Editing a minibinder against the ribonuclease PARN

The starting design is a 91-residue helical minibinder that rests its third and fourth helices against a portion of poly(A)-specific ribonuclease, PARN. All structures and binding changes here are computational predictions, unconfirmed by measurement.

Target sequence: GPLGSDHVLHVTFPKEWKTSDLYQLFSAFGNIQISWIDDTSAFVSLSQPEQVKIAVNTSKYAESYRIQTYAEYMGRKQEEKQIKRKWTEDSWKEADSKRLN

Starting design: MSSEEKLKKLFEEIIEVMKEAGVDPKEREEIGKRMEEILKNGTSREAFFFVLELNKKSQKFSSENQKKVLELLGDALDEFEKYFEEKKAKQ

Modelled complex:
């Protein structure tokens, strides 16, 4: 099964967004946990992994943000590392990024 | 089985889970009516936001019932996409 991250999303958004905008975006999904990466991205943990498919589908109708699964995010990062310099990076440390606001 | 027939079957199952979760009969009837109206006169966007609304309702269900309905709603998203692609292609 998943590596304990099957309920985690990677989200990108405009840097103008505040914490409240991100909570508003996910208001339909109940309690969430936000782990900030930088001014334009964060990991969002949902309470039920079954919510992931529904949450990712919001991207189809969004113009200013994008939601992908943690697995998709990690897969892309592995490809980027292999292409550039085989840079070794502990991807679980990125998932633990602190909230900025 | 057509995407339309699959959707009707999925919503029968969704409504049954909602009954087990204690959702009011009038509310369950309205869910069925809205699904039928979306198939007849709606769009893919309307279908998605309807699914999202039902996801919101599931927040107060037991974990077991929430899991059941979320799985069915995920399947419904897939079938709505197929349905509206098929409908678009016929026009």
């Amino acid at each position: 099964g998943p590596l304990g991250s099957d309920h985690v999303l990677h989200v990108t958004f405009p840097k103008e967004w505040k914490t409240s905008d991100l909570y508003q975006l996910f208001s339909a999904f109940g309690n969430i946990q936000i782990s900030w990466i930088d001014d334009t991205s964060a990991f969002v943990s949902l309470s039920q992994p079954e919510q992931v498919k529904i949450a990712v589908n919001t991207s189809k109708y969004a113009e200013s943000y994008r939601i992908q699964t943690y697995a998709e995010y990690m897969g892309r990062k592995q490809e980027e590392k292999q292409i550039k310099r085989k840079w070794t990076e502990d991807s679980w440390k990125e998932a633990d990024s602190k909230r900025l606001n | 089985m057509s995407s339309e027939e699959k959707l009707k079957k999925l919503f029968e199952e969704i409504i049954e889970v909602m009954k087990e979760a204690g959702v009011d009969p009038k509310e369950r009837e309205e869910i069925g009516k809205r699904m039928e109206e979306i198939l007849k006169n709606g769009t893919s966007r309307e279908a998605f936001f309807f699914v999202l609304e039902l996801n919101k309702k599931s927040q107060k269900f037991s974990s077991e019932n929430q899991k059941k309905v979320l799985e069915l709603l995920g399947d419904a998203l897939d079938e709505f996409e197929k349905y509206f692609e098929e409908k678009k292609a016929k026009q």

On the binder's third helix, Ser44, Arg45 and Phe48 gather around target Tyr61, while Leu52, Asn55, Lys56 and Gln59 meet the target loop containing Ala28 and Phe29. On the fourth helix, Gln66, Lys67, Leu70 and Glu71 face the target stretch from Gln48 to Gln51, and Leu77 lies against target Ile54 and Asn57. Binder Asp78 and Glu81 form salt bridges with target Lys53 and Lys60, respectively. Every edit is to the binder, and each mutant is built on the running best and compared with it.

For this binder, F48L+E81D is predicted to help binding. Leu48 keeps the phenylalanine's contacts with target Asn57 and Tyr61 but gives up Thr58, which binder Leu52 takes over as it leaves the loop. The shorter Asp81 still pairs with target Lys60. Smaller side chains may let the helices settle more comfortably, though neither edit is tested alone. Both carry forward.

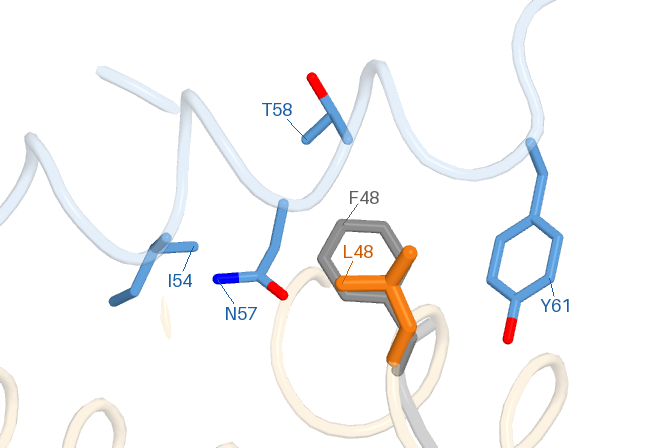
F48L near target Ile54, Asn57, Thr58 and Tyr61, with the old side chain gray, the new one orange and target residues blue. Throughout, dashed lines are the polar contacts of just the one model drawn; the description keeps to bonds found in a majority of the models.

Our model estimates that R45K+Q66Y+E71N boosts binding. Lys45 meets target Tyr61 as the arginine did. Tyr66 turns a glancing contact with target Gln48 and Gln51 into packing, with a hydrogen bond to Gln51. Asn71 removes a negative charge beside target Glu50, plausibly easing repulsion, and the backbone of binder Gly74 gains a hydrogen bond to target Lys53. All three edits are kept.

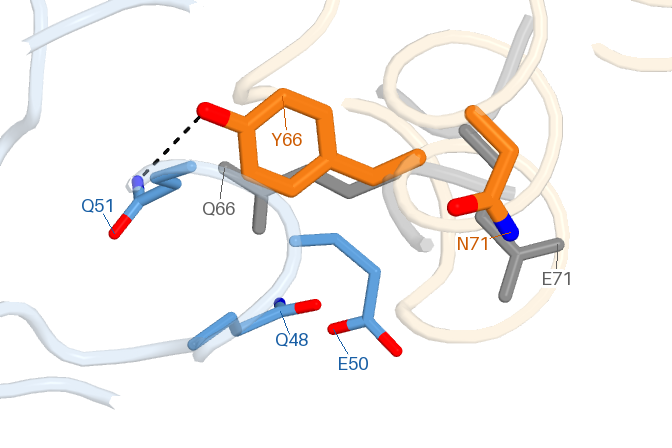
Q66Y and E71N beside target Gln48, Glu50 and Gln51.

Given N55I+Y66Q+N71R, the model expects greatly diminished binding. Ile55 packs against target Phe29 and Ile54 but cannot make the asparagine's hydrogen bond to the Ala28 backbone. Gln66 holds target Gln48 but loses Gln51, and Arg71 only grazes Glu50 despite its opposite charge. Backbone hydrogen bonds from binder Lys45 and Gly74 also go, so no single cause stands out. The edits are dropped.

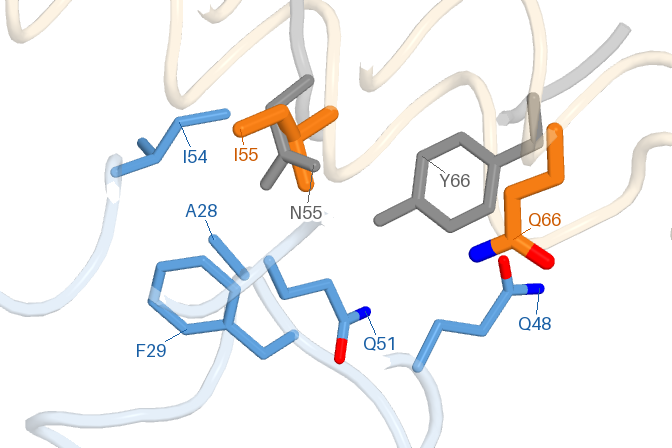
N55I and Y66Q with target Ala28, Phe29, Gln48, Gln51 and Ile54.

Carrying L48I+N55Y+Y66D+L70I, the complex appears far less stable in the model than the running best. No reliable placement emerges, so there are no new contacts to read. Isoleucine's early branch may fit poorly where binder Leu48 meets target Tyr61 and binder Leu70 meets target Glu50 and Gln51, but this is conjecture. Nothing is kept.

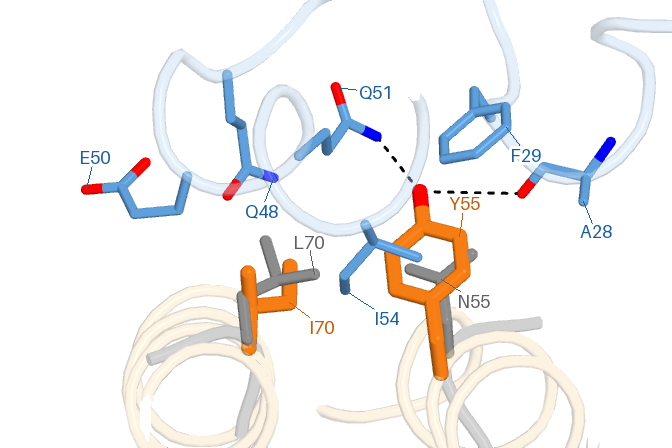
N55Y and L70I with target Ala28, Phe29, Gln48, Glu50, Gln51 and Ile54.

Once K45I+L52H+Q59N+L73M is made, the predicted interaction is severely undermined. Ile45 still lies against target Tyr61, without the backbone hydrogen bond, and Met73 keeps the contact with target Ile54. Asn59 bonds to the target's Ala28 backbone but lets go of Phe29. His52 only brushes the target where leucine packed on Thr58, so a more polar residue may suit this partly greasy spot poorly. The running best stands.

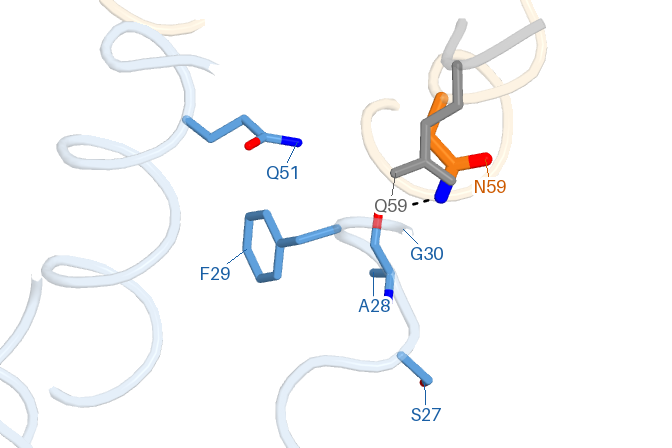
Q59N beside target Ser27, Ala28, Phe29, Gly30 and Gln51.

Summed up briefly, the prediction for F49L+L54A+N55T+Q59N is much worse. The model cannot settle on a bound arrangement. Binder positions 55 and 59 had held the target loop, whereas Phe49 and Leu54 had no lasting target contact. Shrinking those two hydrophobic residues might disturb the binder's own packing. The mutant is set aside.

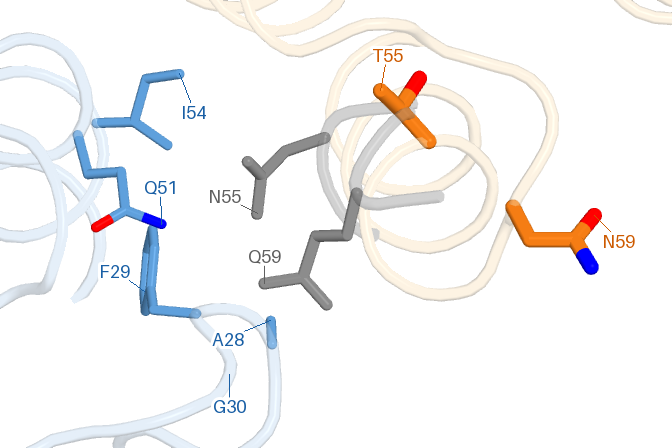
Q59N and N55T, laid onto the earlier design's pose, near target Ala28, Phe29, Gly30, Gln51 and Ile54.

For this binder, N55Y+K56P+D75S is predicted to hinder binding badly. Tyr55 keeps the hydrogen bond to target Ala28 and packs more widely, while Ser75 gives up only a faint contact with target Lys53. Proline lacks the backbone NH a helix relies on, so Pro56 may distort the third helix. Consistent with that, binder Ser44 and Lys45 lose their hydrogen bonds to target Tyr61. The edits go no further.

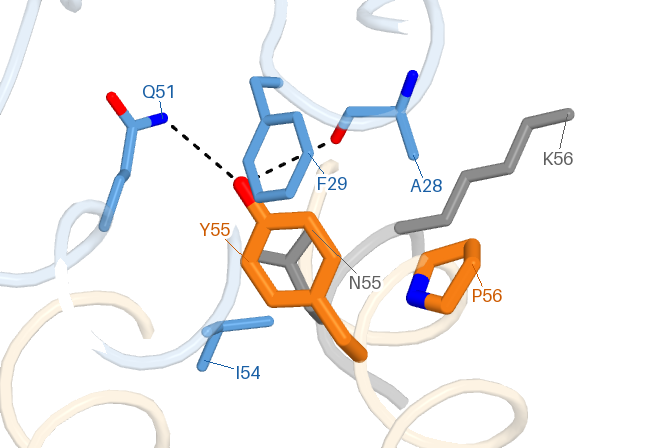
N55Y and K56P near target Ala28, Phe29, Gln51 and Ile54.

Our model estimates that D78W sharply diminishes binding. This edit alone leaves no dependable pose. Tryptophan cannot replace the aspartate's salt bridge with target Lys53, and it is much larger, so lost charge, crowding or both could be responsible. Asp78 stays.

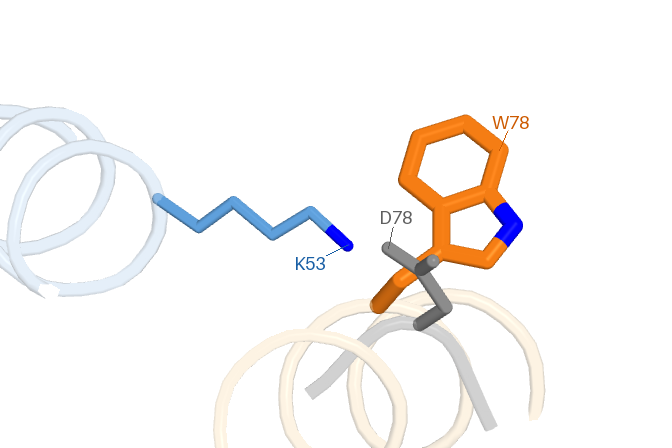
D78W beside target Lys53.

Given Q59S+K67I+D81M, the model expects much weaker binding. Ser59 seems too short to reach the target backbone at Ala28 and Phe29, which glutamine held. Met81 trades the salt bridge with target Lys60 for contact with Tyr61, while Ile67 rests on target Glu50 as lysine did. Losing polar anchors at both ends of the interface may explain the drop. None is kept.

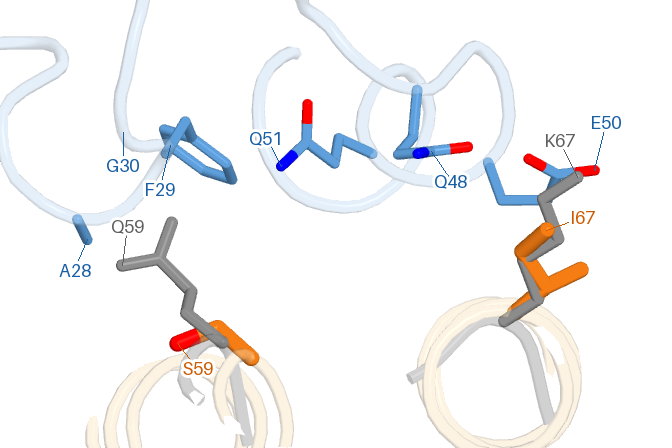
Q59S and K67I with target Ala28, Phe29, Gly30, Gln48, Glu50 and Gln51.

Carrying L48V+G74Y+D78W, the modelled complex appears far less stable than the running best. Its arrangement is too uncertain to interpret. D78W did the same by itself, so little can be learned about valine facing target Tyr61 or about a ring where binder Gly74 approached target Lys53. The running best is unchanged.

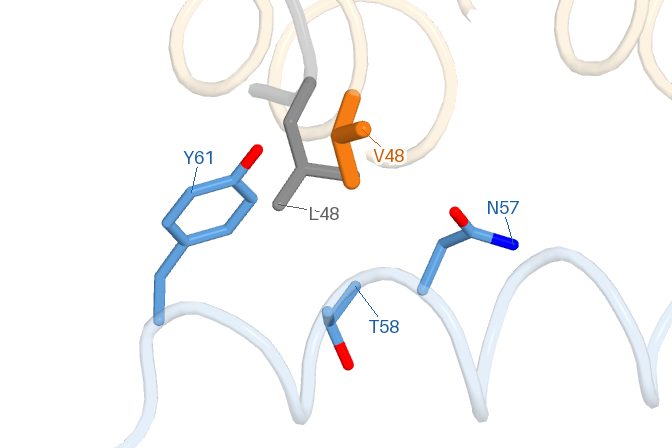
L48V near target Asn57, Thr58 and Tyr61.

Once S44F is made, the predicted interaction is undermined. Phe44 packs against target Lys60 and Tyr61 in place of serine's hydrogen bond to Tyr61. Some packing appears elsewhere, but the backbone hydrogen bonds of binder Lys45 and Gly74 disappear, suggesting that the bulky ring shifts the binder's seating. The edit is dropped.

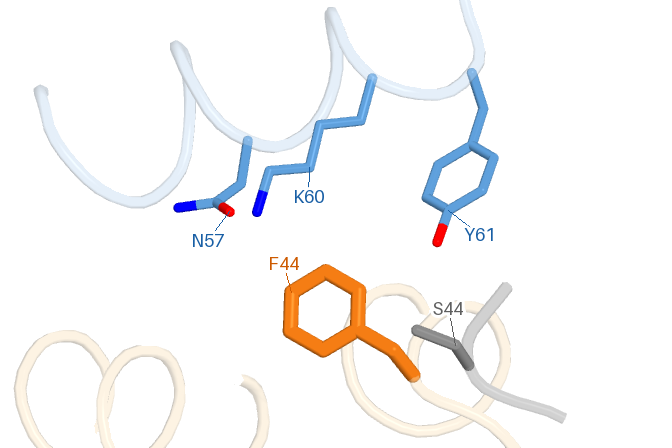
S44F beside target Asn57, Lys60 and Tyr61.

In a word, the prediction for N55T is better. Thr55 gives up the hydrogen bond to target Ala28 but stays against Phe29. Binder Leu52 now reaches target Phe29 and binder Lys56 reaches target Ala28, although binder Leu73 leaves target Ile54. The compact threonine may let its neighbours close on the loop. It carries forward, and its gain suggests that the earlier F49L+L54A+N55T+Q59N mutant suffered from its other edits or their combination.

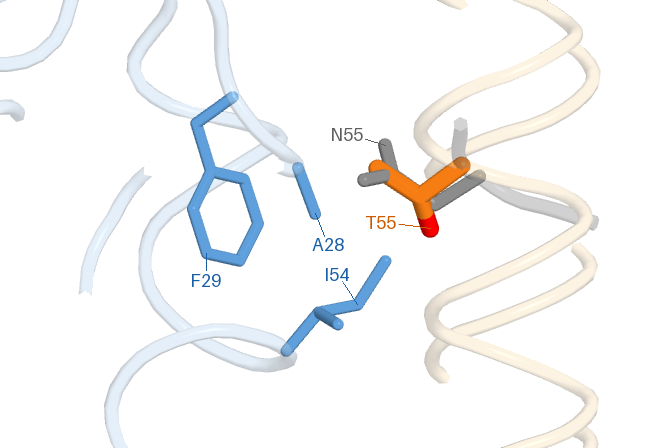
N55T with target Ala28, Phe29 and Ile54.

For this binder, L48V+G74L is predicted to hinder binding. Val48 keeps target Tyr61 and exchanges Asn57 for Thr58. Leu74 packs against target Glu50, Lys53 and Ile54, but glycine's backbone hydrogen bond to Lys53 is gone, as is some packing by binder Val51, Tyr66 and Lys67. A side chain at 74 may wedge the surfaces apart, though the valine could also contribute. Neither is kept.

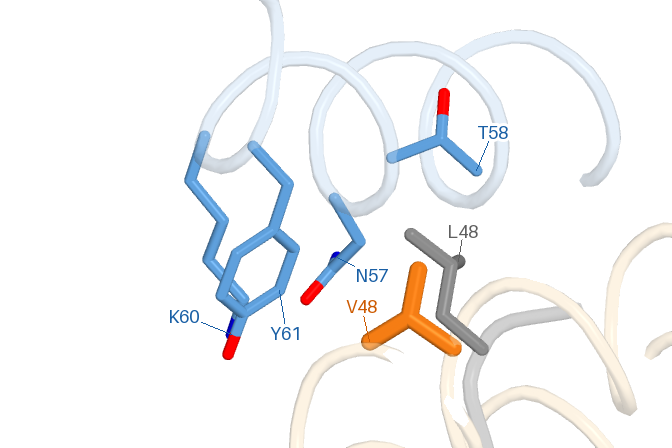
L48V with target Asn57, Thr58, Lys60 and Tyr61.

Our model estimates that D81L diminishes binding. Leu81 lies against target Lys60 and Tyr61 and bonds to Tyr61 through its backbone, but the salt bridge with Lys60 is lost, along with the hydrogen bond from binder Ser44. As with the earlier methionine, hydrophobic contact seems a poor substitute for an acid here. Asp81 stays.

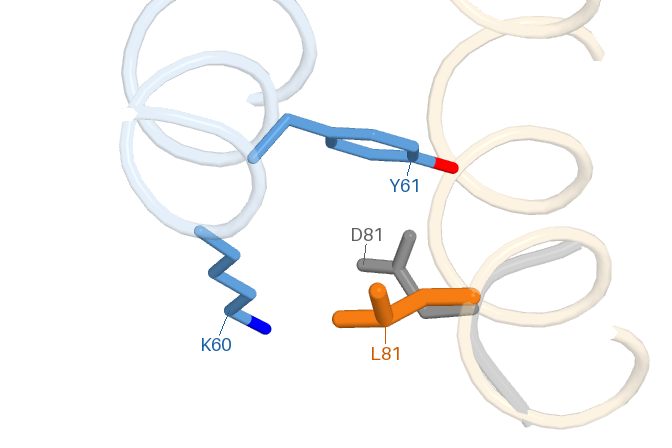
D81L near target Lys60 and Tyr61, with the old binder laid onto the new pose.

Given M35R+S63D, the model expects essentially unaltered binding. Position 35, on the binder's second helix, stays clear of the target, and Asp63 only skims target Gln48. Binder Tyr66 gains packing on target Gln51, to no evident effect. The running best is retained.

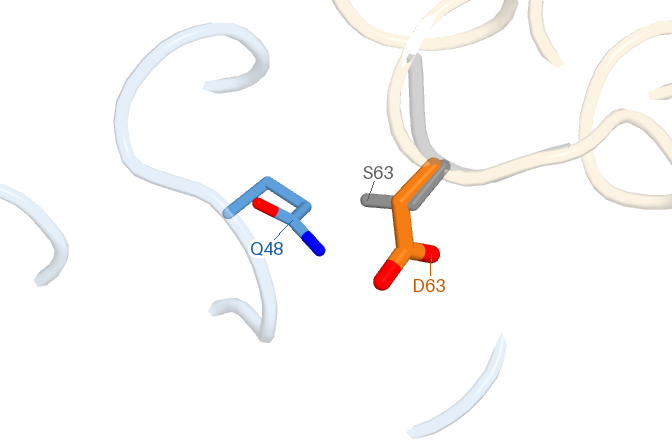
S63D near target Gln48.

Carrying L52A+T55I+K67H+D81N, the complex appears far less stable in the model than the running best. No trustworthy pose results. Alanine removes most of the side chain that covered target Ala28, Phe29 and Thr58, and asparagine removes the charge that paired with target Lys60. Either could matter, as could the edits facing target Phe29 and Glu50. All are discarded.

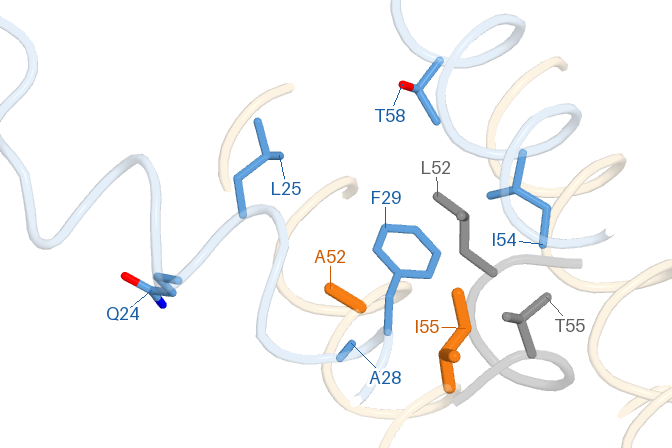
T55I and L52A with target Gln24, Leu25, Ala28, Phe29, Ile54 and Thr58.

Once K33R+S44A+Q59N+Y66Q is made, the predicted interaction is strengthened. Arg33 lies away from the target. Ala44 gives up the hydrogen bond to target Tyr61, Gln66 loosens its hold on target Gln48 and Gln51, and Asn59 keeps the bond to the Ala28 backbone while leaving Phe29. Meanwhile binder Lys56 gains a backbone-to-backbone hydrogen bond with target Ala28, and binder Lys67 reaches target Gln48. Smaller side chains may permit closer seating, but the contacts only partly explain the gain. All four carry forward.

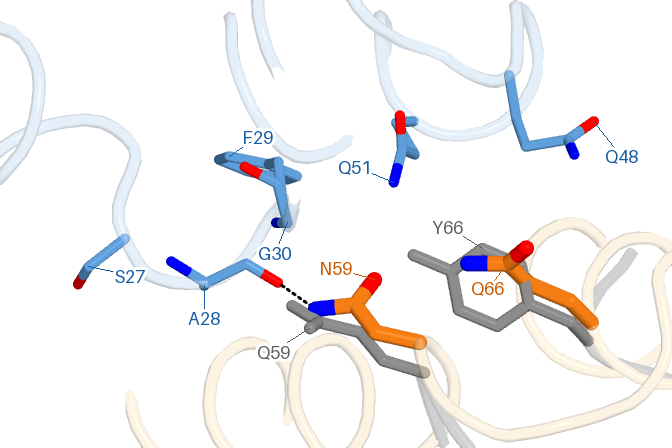
Q59N and Y66Q with target Ser27, Ala28, Phe29, Gly30, Gln48 and Gln51.

In a word, the prediction for K45Y+K67Y is worse. Tyr45 lies against target Tyr61 as lysine did, and Tyr67 keeps target Glu50 but loses Gln48. Binder Val51 leaves target Ile54, and binder Lys56 loses its backbone bond to the loop. The rings bring no new partners, and a positive charge may suit the acidic Glu50 better. Both lysines stay.

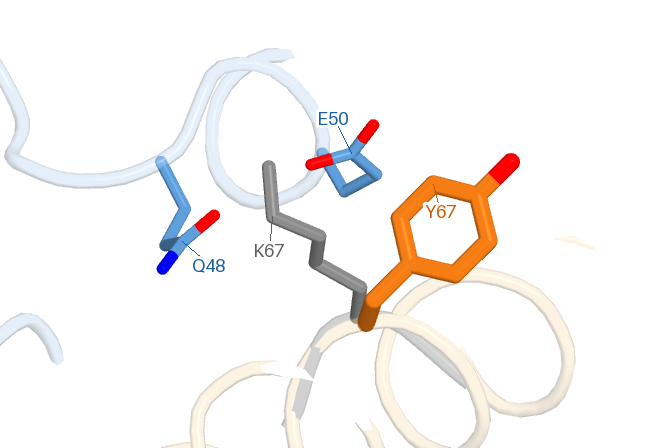
K67Y beside target Gln48 and Glu50.

The best design overall is the mutant produced by K33R+S44A+Q59N+Y66Q. It differs from the start by K33R+S44A+R45K+F48L+N55T+Q59N+E71N+E81D, with position 66 back to glutamine. Its predicted binding is far better than the starting design's, and its interface is modelled with confidence.

Final design: MSSEEKLKKLFEEIIEVMKEAGVDPKEREEIGRRMEEILKNGTAKEALFFVLELTKKSNKFSSENQKKVLNLLGDALDEFDKYFEEKKAKQ

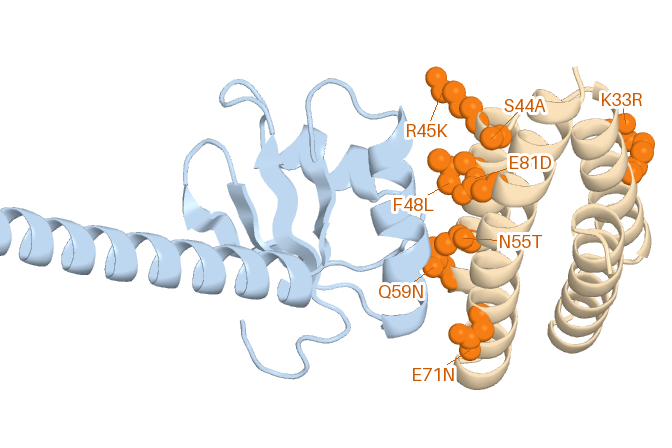
The whole final complex, with the target pale blue, the binder pale orange and side chains that differ from the start as orange spheres.

Against this target, the predictions favor acids at binder positions 78 and 81, facing target Lys53 and Lys60. Between the loop and Tyr61 they favor moderate hydrophobic side chains: binder Leu48 against target Asn57 and Tyr61, binder Leu52 across target Ala28, Phe29 and Thr58, and binder Val51 and Leu77 against target Ile54. At the loop they favor a compact threonine at binder 55, a backbone at 56 that can bond to target Ala28, and an amide at 59 long enough to reach it too. Around target Glu50, the preferred binder has Lys67, Leu70 and a neutral residue at 71. Binder Lys45 lies against target Tyr61, with a small residue beside it at 44, and Gly74 lets the binder backbone approach target Lys53.

The clearest things to avoid, each tested alone, are tryptophan at binder 78, leucine at 81 and phenylalanine at 44. Combined edits also argue, less firmly, against proline at 56, bulk at 55 or 74, serine at 59 and replacing Leu52. Throughout, the predictions tend to favor preserved charge pairs and a close fit over larger side chains that merely add contact.